# Mutations in a nanobody designed against PqqD

The target is pyrroloquinoline quinone biosynthesis protein PqqD from unclassified Theionarchaea.

Target sequence: MKAKLRKGVRIRPEAFGGVVQIKDGGAFQVDPIGFDIISQIKEGIEIDHIIKNMKEKYEDSPKVEEDIHKFTQKLVEEGVIEIEKE

Starting nanobody, numbered sequentially: QVQLQESGGGLVQAGGSLRLSCAASGRTSSIRLMGWFRQAPGKEREFVATISWASGSTYYTDSVKGRFTISRDNAKNTVYLQMNSLKPDDTAVYYCAAGNVFGVISTDEEDYDYWGQGTQVTVSS

Modelled complex:
């Protein structure tokens, strides 16, 4: 399963994590963990591999997988990413 | 289900300080975000401050930056709001809120699933 940033979305690191600027000038704030995930999506890393990477960086638990799936759904809802069907 | 209990509100003179506490109980393992909102008489409830549970990252509304500090004690499942240099405009009912939205810093009430009853803060001039 692969996602990509929607057209016109820009990301910027900040001390609190990052800002995601969406087309019409809206902004969406993320924490450092969320920014790491979005940065991997921008690099073209598949969601399953992102989950593996984040489990290695943080505790290896089913909660990490659930959290990342919920986060990516939130990013879809906010217009930040789109999921490529394969 | 998560229950939230605020404490620490009261009456204070302008320039003074108060510290609010919010203790979470119940299914606290689902908490990903905790924050404070406030509602002044005749106004809509507004975002004040939030803290990411996993990262500890904080975010504040502009009018409180440099005066208010949000912090947490994970062992006690408690979040605090230290309010310094209080102004009459800070008078409001302060609500603690918790949400399960991972990876975000949210100022949107819809991202917070659980709410306390509120505690009154009154700042006299």

All structures and binding effects here are computed and await experimental testing.

## 1. R32N + V104E

Following R32N + V104E, predicted binding is far weaker than for the reference, the best design so far and initially the starting nanobody. In the reference, CDR1 Arg32 forms a salt bridge with target Asp67, and CDR3 Val104 rests against target Phe28 and Phe71. The mutant has no reliable pose, so removing the positive charge and placing a carboxylate among aromatic rings are only candidate causes.

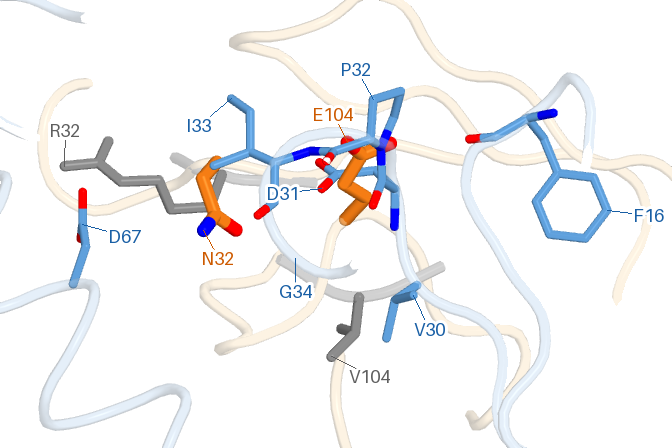
R32N + V104E laid onto the reference pose near target Asp31 and Asp67, with old side chains gray, new ones orange and target residues blue. Here and below, any dashes link polar atoms that lie close in one sampled model; some don't hold up in repeat predictions, and the text doesn't count them.

## 2. Y59F

Per the model, Y59F leaves binding about level, and the reference stays. Tyrosine and phenylalanine at this CDR2 position both lie against target Phe16, suggesting that the hydroxyl contributes little.

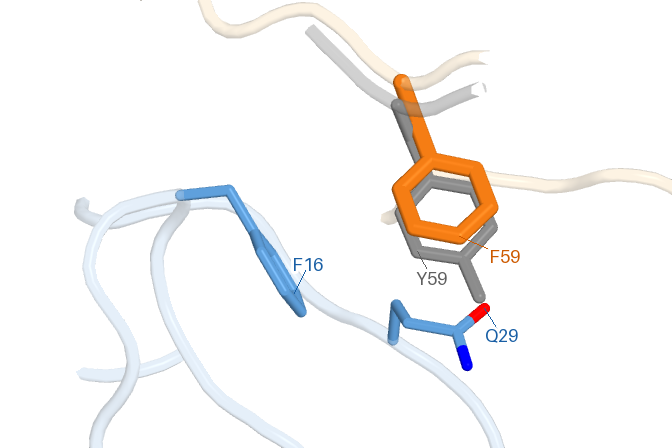
Y59F beside target Phe16 and Gln29.

## 3. G103Q

G103Q is predicted to make a far poorer binder and is dropped. CDR3 Gly103 forms a backbone-to-backbone hydrogen bond with target Asp31, a close approach that may leave little room for a side chain. The mutant cannot be placed with confidence.

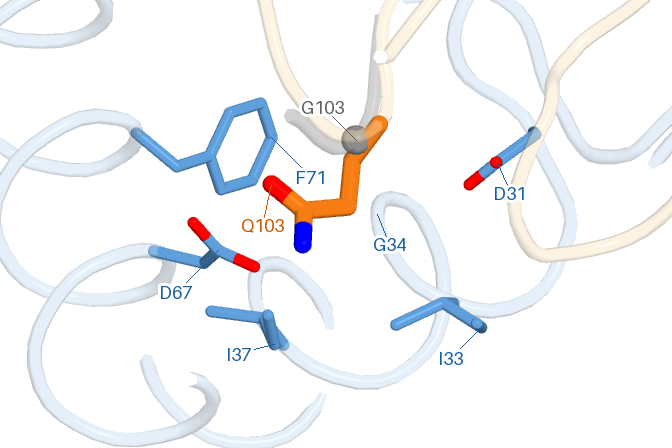
G103Q with target Asp31, Ile33, Gly34 and Phe71.

## 4. S52I + I105P

With S52I + I105P, the nanobody is expected to bind far worse, and neither mutation is kept. CDR2 Ser52 hydrogen-bonds to target Asp31, while CDR3 Ile105 pairs its backbone with target Gln29 and touches Val30 and Asp31. Isoleucine lacks a hydroxyl and proline lacks a backbone NH, so either could disrupt this bonding. No dependable pose emerges.

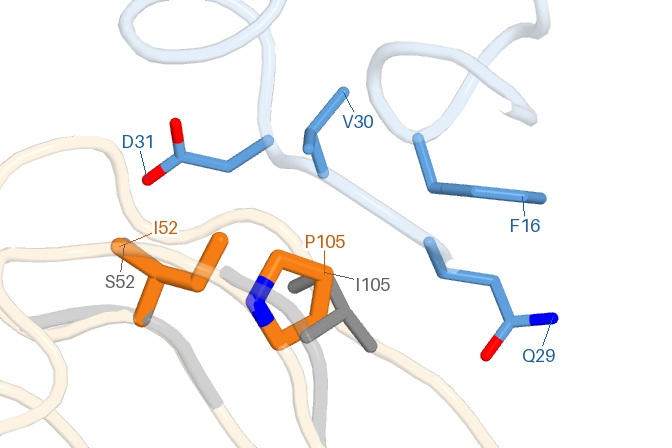
S52I + I105P laid onto the reference pose, with target Phe16, Gln29, Val30 and Asp31.

## 5. N100Y + F102E

N100Y + F102E gives a loss in predicted affinity and is discarded. In CDR3, Tyr100 leans on target Lys70, which Asn100 only grazed. Glu102 contacts target Ile33 and Asp67 as Phe102 did, but brings negative charge near Asp31 and Asp67. Repulsion is a plausible cause, although the mutations are not separated and nanobody Val101 also leaves target Lys74.

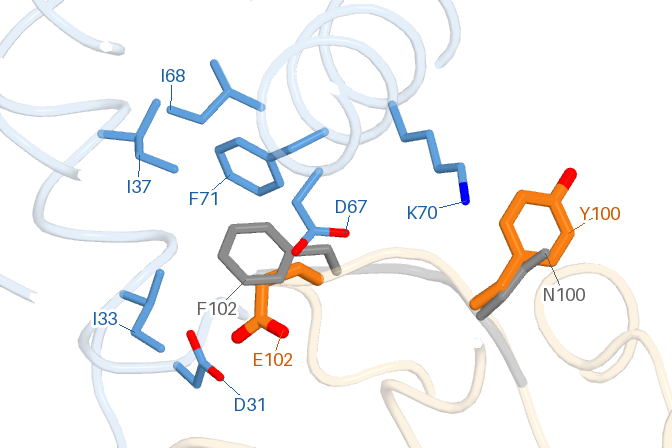
N100Y + F102E among target Asp31, Ile33, Asp67 and Lys70.

## 6. S52K + I105L

Following S52K + I105L, modelled binding is weaker, so the reference stands. Lys52 replaces the serine's hydrogen bond to target Asp31 with a salt bridge. Leu105 keeps the backbone bond to target Gln29 and reaches Phe16, but loses Val30. Nanobody Ser55 also loses its hydrogen bond to Asp31, suggesting that a long lysine disturbs an arrangement suited to small hydroxyl groups.

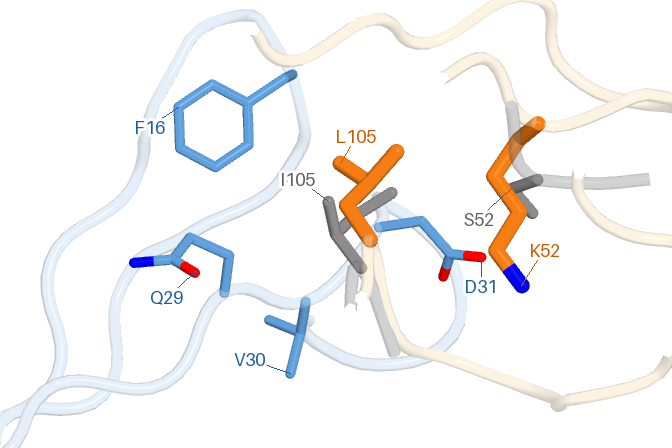
S52K + I105L with target Phe16, Gln29, Val30 and Asp31.

## 7. S29D + V104L

Per the model, S29D + V104L improves binding, and this mutant becomes the reference. CDR1 Asp29 forms a salt bridge with target Lys63, which the serine hardly reached. Leu104 keeps the valine's contacts with target Phe28 and Phe71 and extends to Lys74, while nanobody Phe102 gains target Ile37 and Ile68. Charge pairing and fuller hydrophobic packing may both contribute.

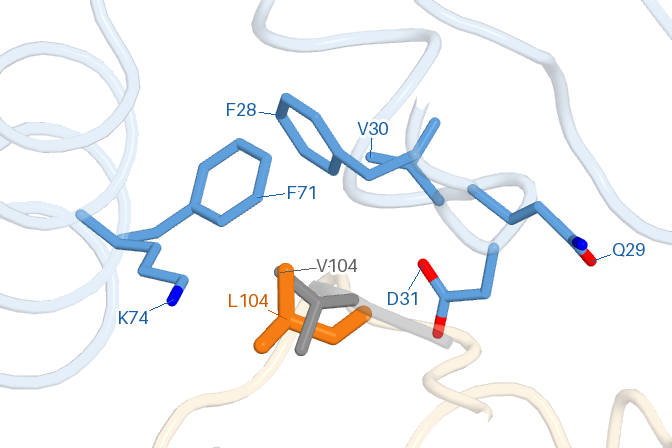
V104L beside target Phe28, Phe71 and Lys74.

## 8. S57A

S57A is predicted to leave binding essentially unchanged and is not adopted. CDR2 Ser57 hydrogen-bonds to the backbone of target Phe16 and touches Pro32, whereas alanine only brushes this surface. The bond appears dispensable.

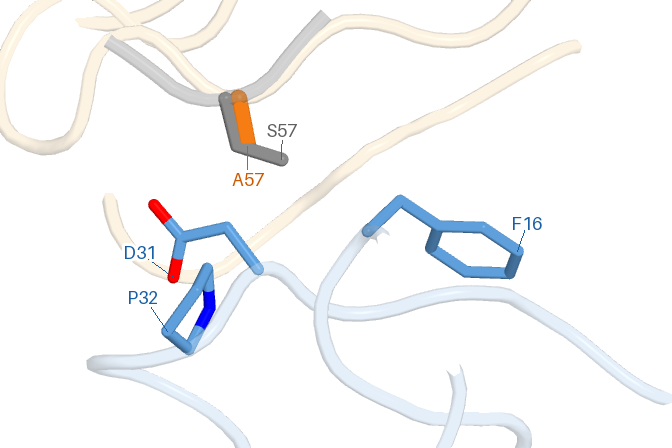
S57A near target Phe16, Asp31 and Pro32.

## 9. D29W + G103R

With D29W + G103R, the nanobody is expected to bind far worse, and both mutations are dropped. The pose shifts. Trp29 gives up the salt bridge to target Lys63 and spreads across Ile33, Tyr58, Val64 and their neighbors, hydrogen-bonding to Glu59 and Asp67. Arg103 pairs with target Glu78 and lacks the glycine's backbone bond to Asp31, which nanobody Ser52 also releases. The new contacts apparently cannot replace the original anchoring.

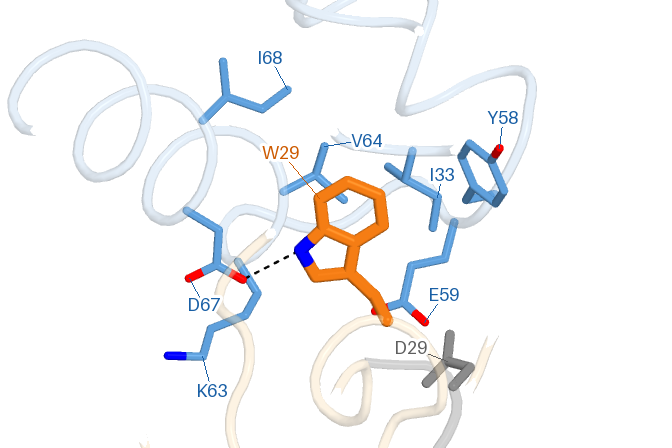
D29W with target Ile33, Tyr58, Glu59, Lys63 and Asp67, the old binder laid onto the new pose.

## 10. R32N + S55Y

R32N + S55Y produces a large loss in predicted affinity and is rejected. Asn32 trades the salt bridge with target Asp67 for a hydrogen bond to Lys63, and nanobody Asp29 loses its bridge to that lysine. CDR2 Tyr55 still touches target Ile33, but neither it nor nanobody Ser52 hydrogen-bonds to Asp31. Both mutants containing R32N fare badly, which implicates Arg32 without isolating it.

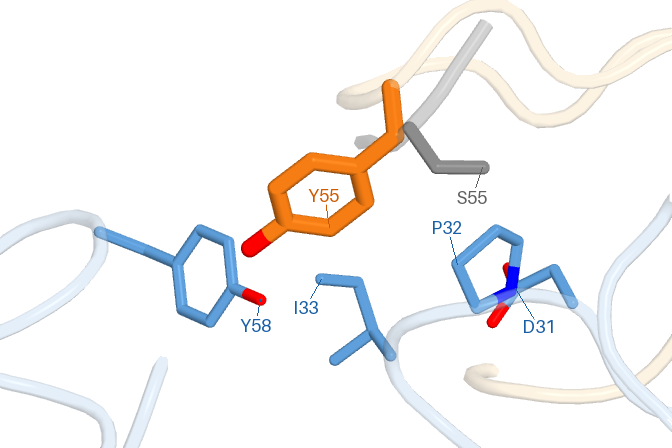
S55Y near target Asp31, Pro32, Ile33 and Tyr58.

## 11. A54T + Y59R

Following A54T + Y59R, computed binding is about equal to that of the reference, which is retained. CDR2 Thr54 makes fuller contact with target Ile33 than alanine does. Arg59 lies against target Phe16 and Gln29 just as tyrosine does, so a long side chain may serve as well as a ring.

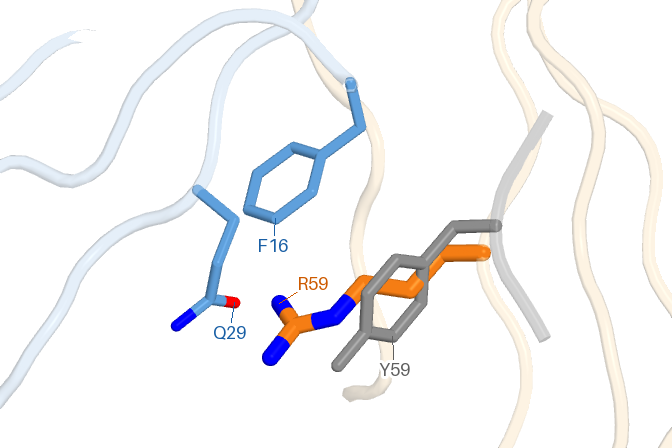
Y59R beside target Phe16 and Gln29.

## 12. Y59G + L104Y

Per the model, Y59G + L104Y lowers binding, and it is not carried forward. Gly59 loses the contacts with target Phe16 and Gln29. Tyr104 keeps the leucine's partners and adds target Val30, while nanobody Phe102 loses target Ile68. Either the uncovering of Phe16 or the extra bulk at 104 could be responsible.

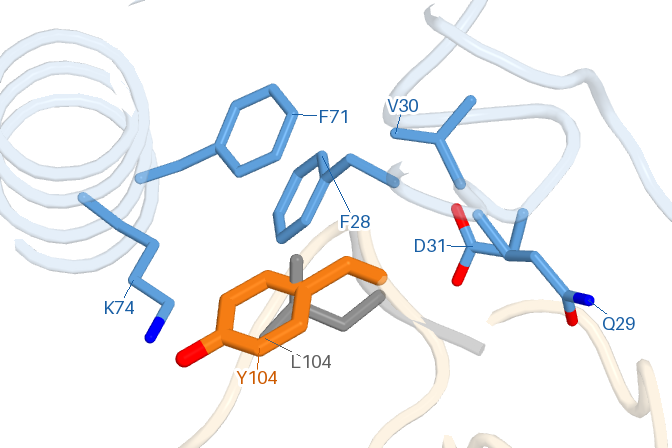
L104Y among target Phe28, Val30, Phe71 and Lys74.

## 13. G103T

G103T is predicted to make a poorer binder, so glycine stays. Threonine preserves the backbone bond to target Asp31 and adds contacts with Ile33 and Gly34. However, nanobody Phe102 and Leu104 both lose target Phe71, and Leu104 also loses Lys74. Even a modest side chain seems to unsettle the loop.

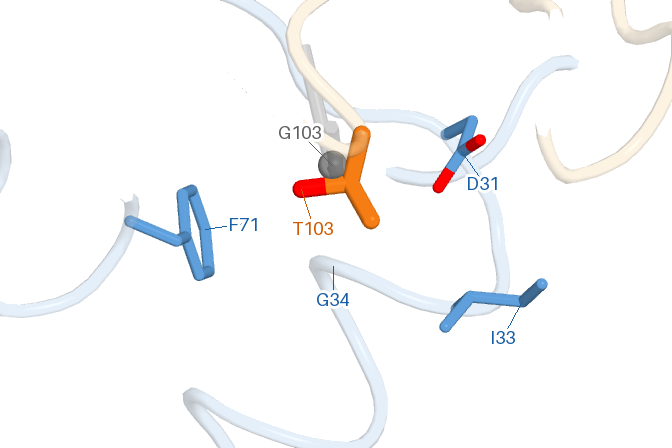
G103T with target Asp31, Ile33, Gly34 and Phe71.

## 14. F102I

With F102I, the nanobody is expected to bind better, and this mutant becomes the reference. Isoleucine keeps the contacts with target Ile33 and Asp67 but gives up Ile37, Ile68 and Phe71. The contacts alone do not explain the gain; a smaller hydrophobic side chain may simply fit with less strain.

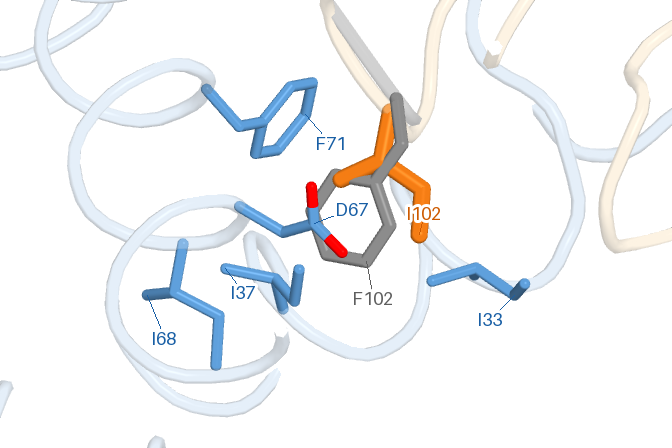
F102I among target Ile33, Ile37, Asp67, Ile68 and Phe71.

## 15. V101I + I105L

V101I + I105L yields a gain in predicted affinity, and both mutations enter the reference. In CDR3, Val101 touches only target Phe71, whereas Ile101 also reaches the long side chains of Lys70 and Lys74. Leu105 retains the isoleucine's contacts and backbone bond and adds target Phe16, though nanobody Leu104 leaves target Phe28. The credit cannot be divided, but the result points to S52K as the likelier liability in mutant 6.

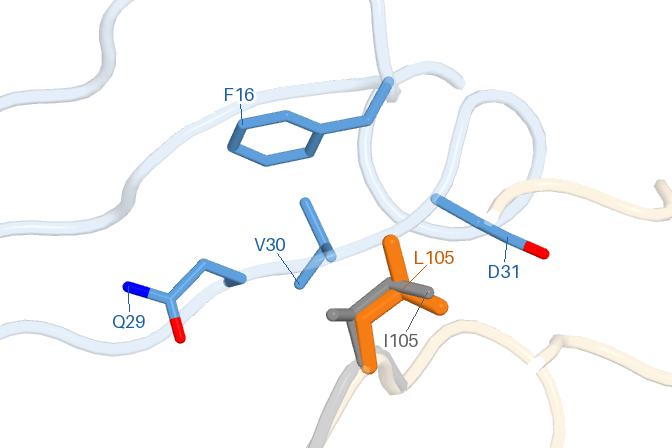
I105L with target Phe16, Gln29, Val30 and Asp31.

## 16. G103M

Following G103M, predicted binding is far weaker, and the reference is unchanged. Methionine keeps the backbone bond to target Asp31 and contacts Ile33, Gly34, Ile37 and Phe71, while nanobody Ile102 loses Ile33. As with threonine, the added side chain appears to come at the expense of neighboring packing.

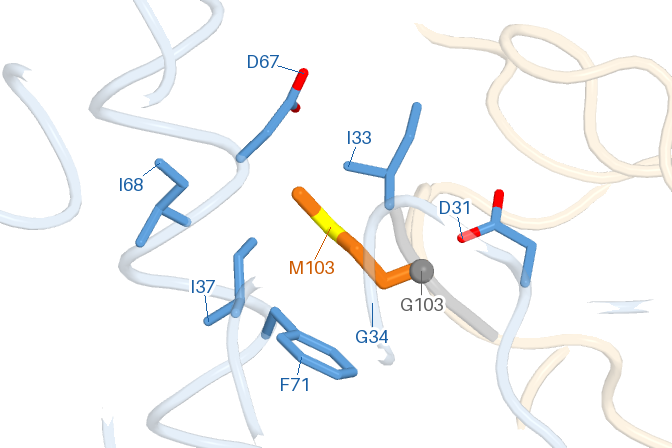
G103M among target Asp31, Ile33, Gly34, Ile37 and Phe71.

## What the predictions favor

The best design is mutant 15, which carries S29D + V101I + F102I + V104L + I105L. It has a confidently modelled interface and is predicted to bind far better than the starting nanobody.

Final sequence: QVQLQESGGGLVQAGGSLRLSCAASGRTDSIRLMGWFRQAPGKEREFVATISWASGSTYYTDSVKGRFTISRDNAKNTVYLQMNSLKPDDTAVYYCAAGNIIGLLSTDEEDYDYWGQGTQVTVSS

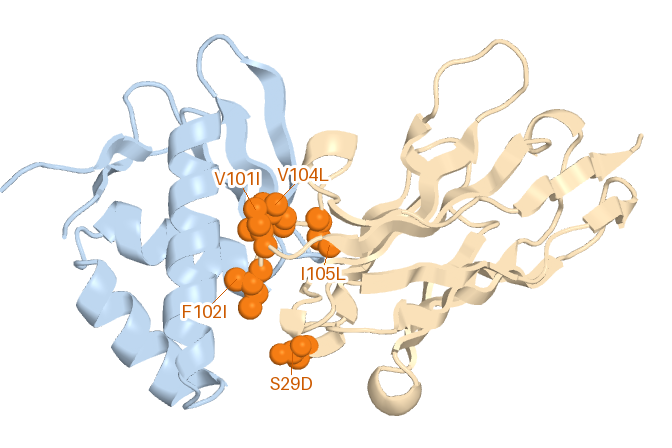
The final complex, with the target pale blue, the nanobody pale orange and side chains that differ from the start as orange spheres.

The predictions favor a CDR3 that pairs its backbone with target Gln29 and Asp31 through nanobody positions 105 and 103, with glycine at 103. Around it they favor aliphatic side chains: Ile101 and Leu104 against target Phe71 and Lys74, Ile102 against Ile33, and Leu105 against Phe16 and Val30.

In CDR2, the favored designs keep small hydroxyl side chains at 52 and 55 for target Asp31. Position 59 accepts tyrosine, phenylalanine or arginine against target Phe16, and the hydroxyl at 57 appears optional. Complementary charges complete the interface, with nanobody Asp29, Arg32 and Asp111 pairing with target Lys63, Asp67 and Lys74, respectively.

The clearest thing to avoid is a side chain at 103, since every replacement tried lowers predicted binding. On the less certain evidence of paired mutations, the predictions also disfavor glutamate at 102 or 104, proline at 105, bulky residues at 52 or 55, and the loss of Arg32.